# Fitting a nanobody to a Romboutsia DUF3343 protein

A surface that mixes charged side chains, nonpolar patches and exposed backbone poses a chemical problem: a binder must cover the greasy parts while finding partners for the polar groups it takes out of water. The target here, a DUF3343 domain-containing protein from Romboutsia (possibly just one domain of it), offers such a surface. All structures and outcomes below are computed predictions, not laboratory measurements.

Target sequence: MNEMYIVSFNSTHHAIRLDKLLSEASVRATTLPTPREITASCGISIRFLYDDIDKVKNTLIENSVEYKGIYKITRLENGSKKVENID

Starting nanobody (VHH): QVQLVESGGGLVQAGGTLKLSCAASGSNPIFNEMAWYRQAPGKQRELVASIRALGHITYADSVKGRFTISKDNAENTLYLRMNSLKPEDTAVYYCKASRFADWEDYEYWGQGTQVTVSS

Here is the predicted structure of the unmutated complex.
């Protein structure tokens, strides 16, 4: 698999809120450190499957979860990464 | 390879208590979610309880207040304490663990442990 989808956060509190809400909705998700290609500072992101993007977006909006952005990250064969803001 | 081994199942009378364990063997990977599922004869496998790496816990409505999921991170072992057991809880109980970090997308299942609750 050479692509993944994440929601990035500046706040650990909001990342924890989204993780809980997605767990309750049986949406597959996990936390990971925000890739350095997105921010130089420490950050938390939540990975989800693209098929769930509408559910994730609706959850963020309906629950007023603050987030930095939504990104598609593609791993290239040379090991570098391509980052696209898809929010 | 990760292997999940359940234990603690058996025969118990209604109203009784059991504690299930699920030990992960092999390298000591970090799982982003672990869960208990169960399957009664002729029924679909259903979620009983889950716990995520950040500590968020979900229970099925049918077991809420009676069952408690917990995880020992030092031993990488998942538990399910089942109180006030009913005949309807009779099923094979399965441990599930997920690795869904970076570009990984793996699920691991145990072989299951039988729980039988007599009236």
């Amino acid at each position: 698999m050479n692509e993944m989808y994440i929601v990035s956060f500046n706040s650990t509190h909001h990342a924890i809120r989204l993780d809980k809400l997605l767990s309750e909705a049986s949406v597959r998700a996990t936390t990971l450190p925000t890739p350095r290609e997105i921010t130089a500072s420490c950050g938390i992101s939540i990975r989800f499957l693209y098929d769930d993007i509408d559910k994730v977006k609706n959850t963020l909006i309906e629950n007023s979860v603050e987030y930095k952005g939504i990104y598609k990250i593609t791993r290239l064969e040379n090991g570098s990464k391509k980052v696209e803001n898809i929010d | 390879q990760v292997q999940l081994v359940e234990s603690g199942g058996g025969l118990v009378q209604a109203g009784g208590t059991l504690k299930l364990s699920c030990a992960a063997s092999g390298s000591n990977p970090i799982f982003n979610e672990m869960a208990w599922y169960r399957q009664a004869p002729g029924k679909q496998r259903e979620l009983v309880a889950s716990i995520r790496a950040l500590g968020h816990i979900t229970y099925a409505d049918s077991v809420k207040g009676r069952f408690t999921i917990s995880k020992d991170n030092a031993e990488n072992t998942l538990y399910l304490r089942m109180n006030s057991l009913k005949p309807e809880d009779t099923a094979v109980y399965y441990c599930k663990a997920s690795r869904f970090a970076d570009w990984e997308d793996y699920e691991y299942w145990g072989q299951g442990t039988q729980v039988t609750v007599s009236s």

Numbering is sequential along each chain, not by an antibody scheme. Each step changes the template, meaning the best design so far. CDR1, CDR2 and CDR3 are the binder's recognition loops.

## Step 1

Problem: What do A101G and Y106D, both in CDR3, do to the starting design?

Solution: Predicted binding is about the same, so the template stays. Ala101 only grazes target Thr30 and Arg47. Gly101 gains a backbone hydrogen bond to Arg47, but binder Asp102 loses one. Position 106 brushes target Arg28 either way, and new hydrogen bonds elsewhere bring no net benefit.

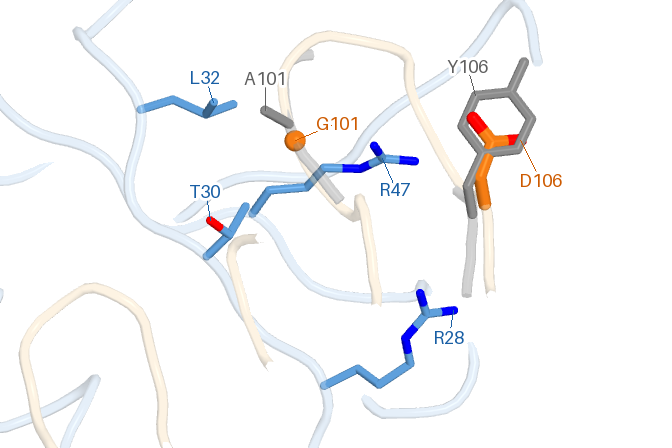
A101G and Y106D, with old side chains gray, new ones orange, and target Arg28, Thr30, Leu32 and Arg47 blue. Here and below, any dashes link polar atoms that lie close in one sampled model; only those that persist from model to model count as bonds in the text.

## Step 2

Problem: What happens when two alanines grow, through A53I in CDR2 and A101L in CDR3?

Solution: The pair is predicted to stabilize the complex, and both changes enter the template. Ile53 lightly touches target Thr30 and Thr31, where alanine had no steady contact, and Leu101 packs against Thr30. Added nonpolar contact may explain the gain, though neither change is isolated.

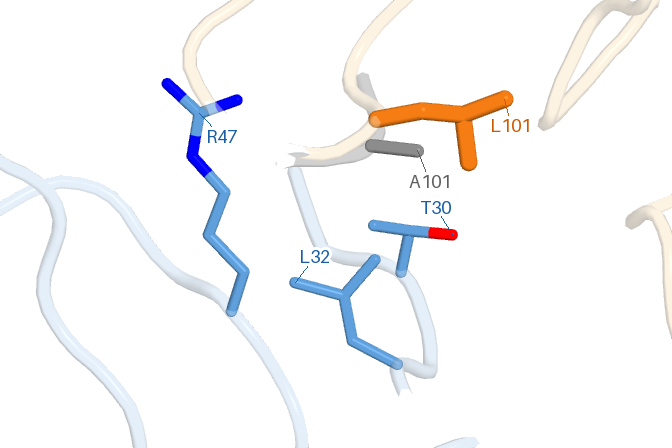
A101L beside target Thr30, Leu32 and Arg47.

## Step 3

Problem: How does CDR3 respond to F100W with E107L?

Solution: The variant is inferior by the score and is dropped. Trp100 covers the same target residues as Phe100, Arg28 to Thr30 and Arg47 to Leu49. Leu107, however, gives up Glu107's salt bridge to target Arg28 and finds no steady partner, a plausible source of the loss.

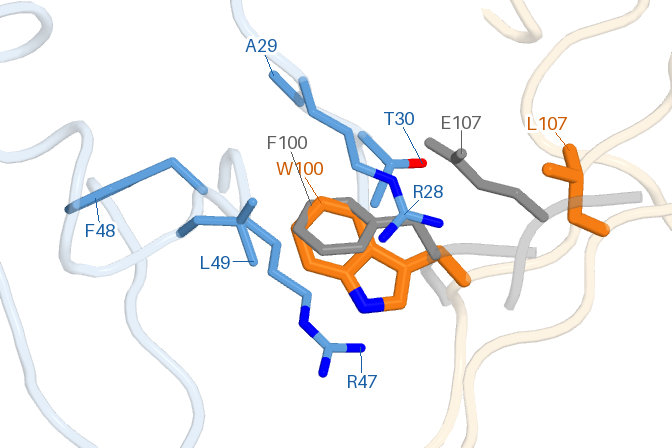
F100W and E107L near target Arg28, Thr30, Arg47 and Leu49.

## Step 4

Problem: What follows from T58I in CDR2 and E104R in CDR3?

Solution: They are expected to hurt greatly. In the template, Thr58 hydrogen-bonds to target Ser23, and the Glu104 backbone to target Arg47. The variant has no reliable pose, so a lost hydroxyl and repulsion between arginines are only possible causes.

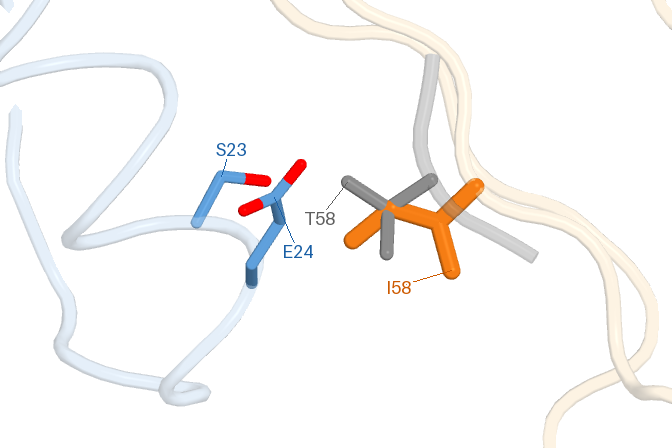
T58I beside target Ser23 and Glu24.

## Step 5

Problem: How does the design fare with R52Q in CDR2 and S98P in CDR3?

Solution: Binding is predicted to diminish sharply, and the binder cannot be placed with confidence. Arg52 forms a salt bridge with target Asp19, which neutral glutamine cannot reproduce. Proline also removes the serine that hydrogen-bonds to target Arg28. Either loss could matter.

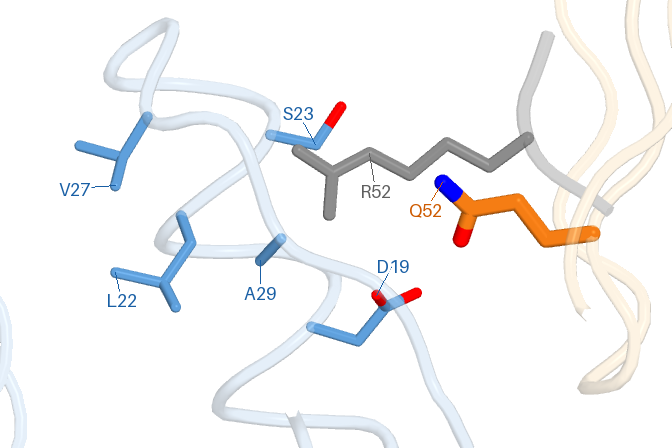
R52Q near target Asp19, Ser23 and Val27.

## Step 6

Problem: What is the effect of R52E in CDR2 with E107P in CDR3?

Solution: This pair is predicted to destabilize the complex severely, leaving its geometry uncertain. The changes remove the partners of target Asp19 and Arg28 in the template's salt bridges, and Glu52 would probably repel Asp19.

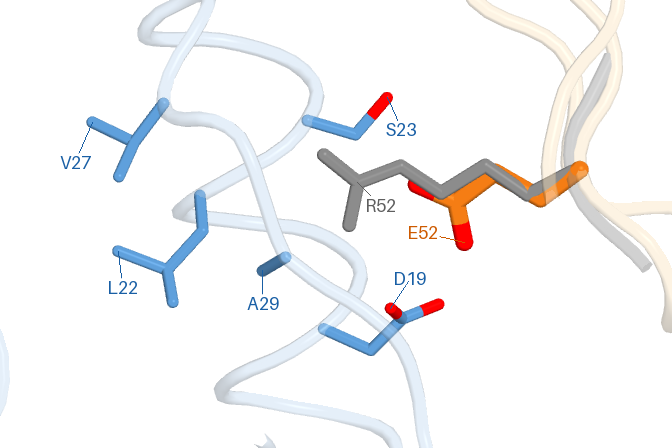
R52E laid onto the template's pose, near target Asp19, Ser23 and Val27.

## Step 7

Problem: Does removing a CDR3 hydroxyl, through Y106F, make a difference?

Solution: The two designs are about level by the score, so Tyr106 stays. Both residues hydrogen-bond to target Arg28 through their backbone, which suggests why the hydroxyl is dispensable.

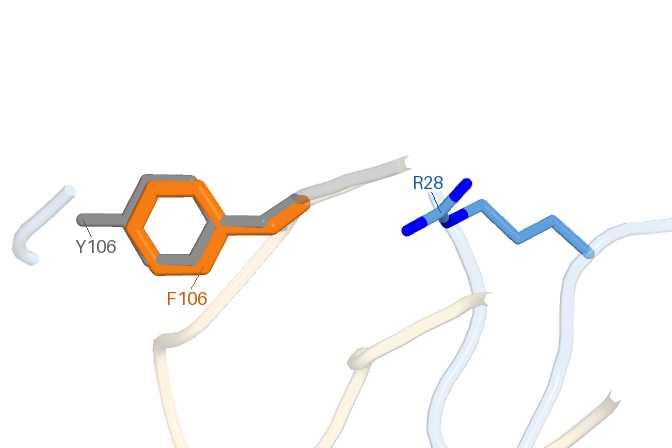
Y106F beside target Arg28.

## Step 8

Problem: What comes of L54K in CDR2 and F100V in CDR3?

Solution: The variant is far inferior by the score, with no dependable pose. Lysine brings a charge to where Leu54 rests against target Thr31, while valine is probably too small to cover Phe100's broad patch. Their effects cannot be separated.

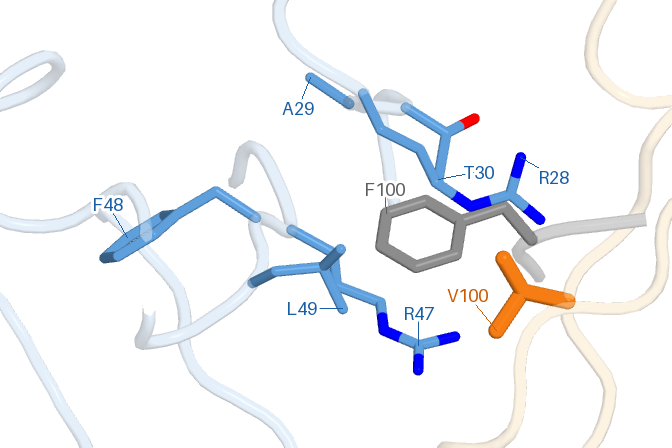
F100V laid onto the template's pose, near target Arg28, Thr30, Arg47 and Leu49.

## Step 9

Problem: What does H56R, alone in CDR2, do?

Solution: It is predicted to boost binding greatly and joins the template. Like histidine, Arg56 packs against target Lys20, but it also reaches target Glu24 for a salt bridge, which may outweigh the nearby like charge. The pose shifts too: binder Asn32 and Arg52 now hydrogen-bond to the backbone of target Thr31 and Ala29, respectively, giving up some earlier contacts.

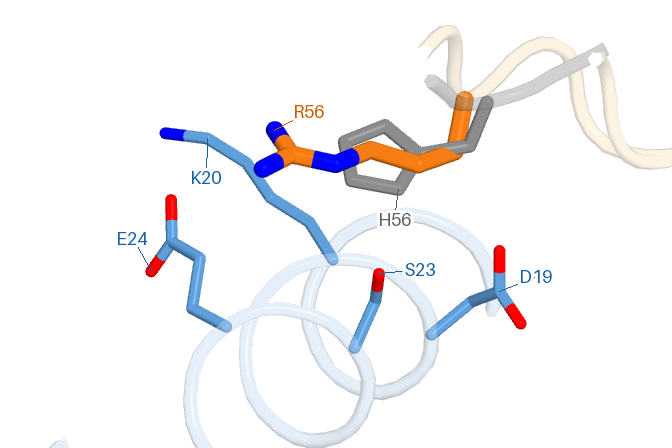
H56R among target Asp19, Lys20, Ser23 and Glu24.

## Step 10

Problem: How does an aromatic ring in CDR1, from N32Y, affect the complex?

Solution: The change is expected to hurt badly. Tyr32 packs against target Thr30 and Leu32 but loses asparagine's hydrogen bond to the Thr31 backbone. Binder Arg56 also switches from target Glu24 to Asp19. Extra bulk seems a poor substitute for a well-placed polar group.

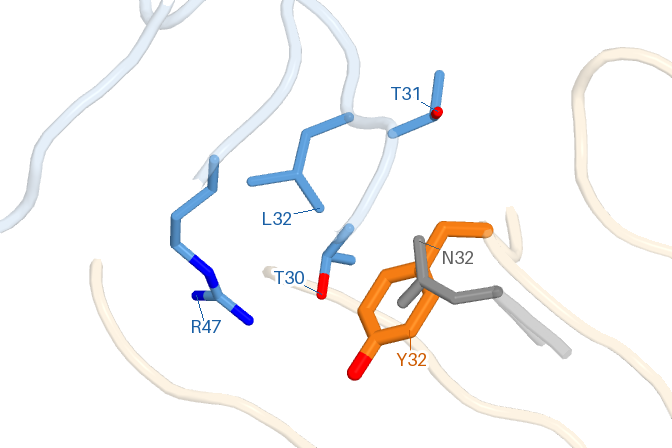
N32Y beside target Thr30, Thr31 and Leu32.

## Step 11

Problem: What happens when the CDR2 reversion R56H accompanies R99L in CDR3?

Solution: The result is superior by the score and becomes the template. His56 still packs against target Lys20, shedding both the like-charge encounter and the Glu24 salt bridge. This design differs from that of step 2 only by R99L, so leucine appears beneficial. Contacts do not explain why, since neither residue at 99 steadily touches the target.

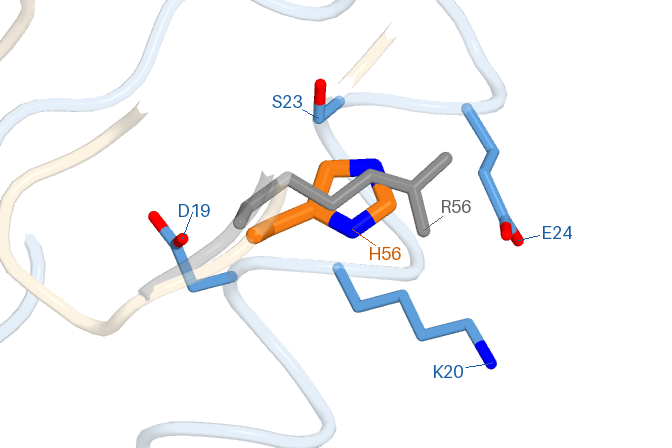
R56H near target Lys20 and Glu24.

## Step 12

Problem: How do L54V in CDR2 and F100Y in CDR3 compare with this template?

Solution: They are predicted to diminish binding markedly. Val54 keeps leucine's contacts with target Ile16, Asp19 and Thr31 but misses Ala15. Phe100 now lies against target Met1, Met4 and Arg47, and tyrosine trades Met1 for Leu32. A poorer fit at either position could be responsible.

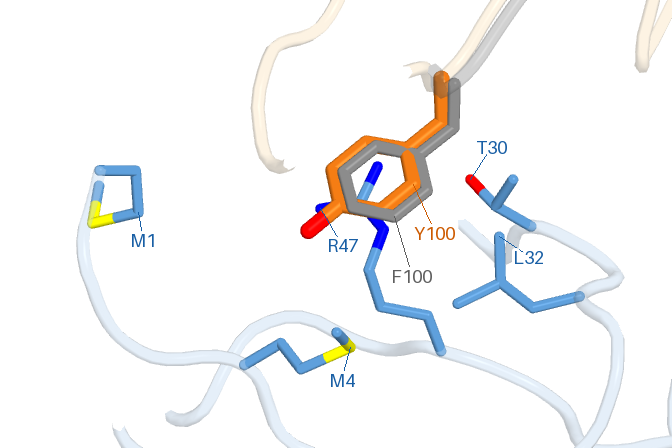
F100Y among target Met1, Met4, Leu32 and Arg47.

## Step 13

Problem: What does the CDR3 charge reversal E104K do?

Solution: Predicted binding hardly moves, and Glu104 stays. Lysine loses glutamate's hydrogen bond to the backbone of target Met1. New contacts elsewhere, including a salt bridge from binder Asp102 to target Arg75, may compensate.

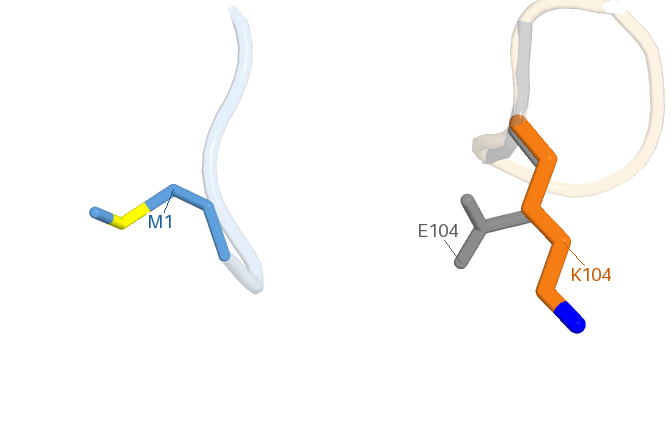
E104K near target Met1.

## Step 14

Problem: What results from N32K in CDR1 with D105E in CDR3?

Solution: Together they are predicted to destabilize the complex strongly. Lys32 hydrogen-bonds to target Thr30 instead of the Thr31 backbone. Asp105 forms salt bridges with target Arg28 and Arg47, whereas Glu105 keeps only Arg47. Side-chain length may matter at both positions.

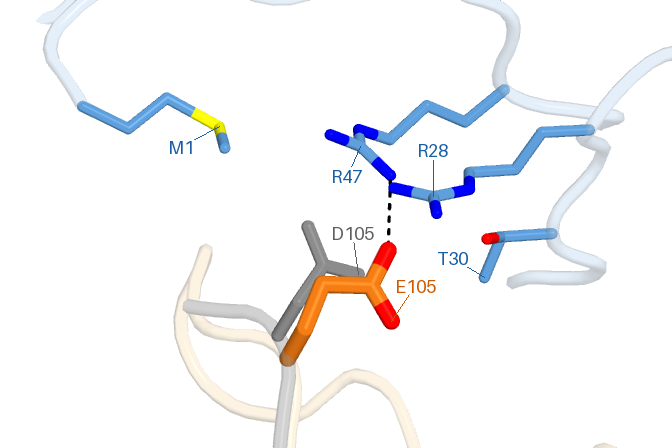
D105E near target Arg28 and Arg47.

## Step 15

Problem: How does CDR3 fare with F100L alone?

Solution: This variant is far inferior by the score. Leu100 sits against target Arg28, Ala29 and Thr30, away from phenylalanine's partners Met1, Met4 and Arg47. Being hydrophobic is apparently not enough, and the ring's size and flat shape probably count.

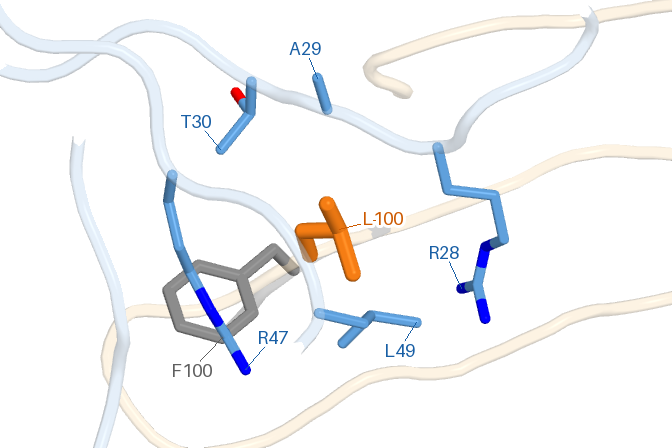
F100L, with the old binder laid onto the new pose, near target Arg28, Ala29 and Thr30.

## Step 16

Problem: What do R52P and L54E do together in CDR2?

Solution: They are expected to hurt severely, and no trustworthy pose emerges. Proline cannot supply Arg52's salt bridge to target Asp19 or its hydrogen bond to the Ala29 backbone. Glu54 would also bring a negative charge beside Asp19, probably compounding the loss.

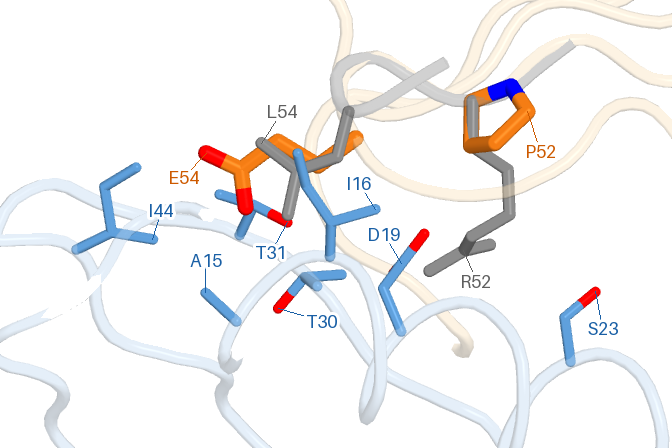
L54E and R52P laid onto the template's pose, near target Ala15, Ile16, Asp19 and Thr31.

## Step 17

Problem: What is the outcome of L54M in CDR2 with F100D in CDR3?

Solution: Binding is predicted to diminish. Met54 keeps leucine's contacts and adds target Ile44, while Asp100 exchanges the ring's packing for a salt bridge with target Arg47. These gains may cushion the loss of the ring, since the decline is smaller than with F100L.

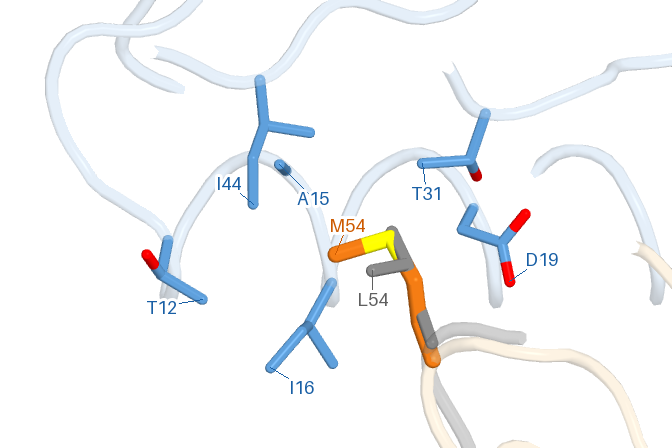
L54M among target Ala15, Ile16, Asp19, Thr31 and Ile44.

## Step 18

Problem: How does CDR2 respond to L54K with T58S?

Solution: The variant is far inferior by the score, and its pose is unresolved. Thr58 only skims target Ser23, so the likelier cause is a charge in Leu54's largely nonpolar site beside target Ala15 and Ile16. That fits step 8, although L54K is never tested alone.

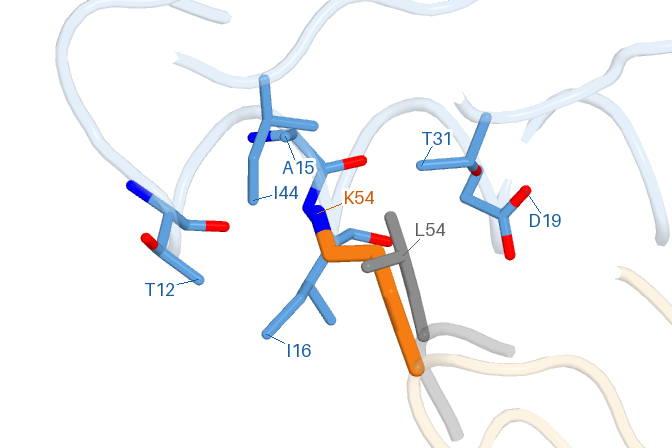
L54K laid onto the template's pose, near target Ala15, Ile16, Asp19 and Thr31.

## What this target wants from a binder

The best design is the template from step 11, carrying A53I, R99L and A101L. It is far superior to the start by the score, and its interface is predicted with confidence.

Final sequence: QVQLVESGGGLVQAGGTLKLSCAASGSNPIFNEMAWYRQAPGKQRELVASIRILGHITYADSVKGRFTISKDNAENTLYLRMNSLKPEDTAVYYCKASLFLDWEDYEYWGQGTQVTVSS

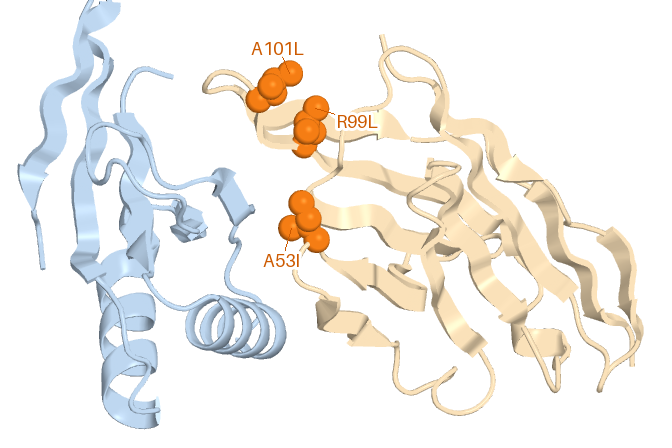
The whole final complex, with the target pale blue, the binder pale orange and side chains that differ from the start as orange spheres.

In CDR2, the predictions favor arginine at 52 to pair with target Asp19, and a leucine-sized nonpolar residue at 54 against target Ala15 and Ile16, though both lessons come from paired changes. Histidine and arginine each serve at 56, but Arg56 is untested alongside Leu99. In CDR1, they favor a compact asparagine at 32, bonded to the target backbone.

In CDR3, they favor phenylalanine at 100 and, less certainly, a short acid at 105 between target Arg28 and Arg47. Binder Trp103, never varied, packs broadly against the target's N-terminus, Ile73 to Arg75, and Lys81. The nonpolar Ile53 and Leu101 are favored as a pair, and Leu99 without steady target contact. Positions 104 and 106 show some tolerance.

The predictions argue against charges at 54, long or bulky residues at 32, replacing Phe100, and removing the binder's salt-bridge partners for target Asp19 and Arg28.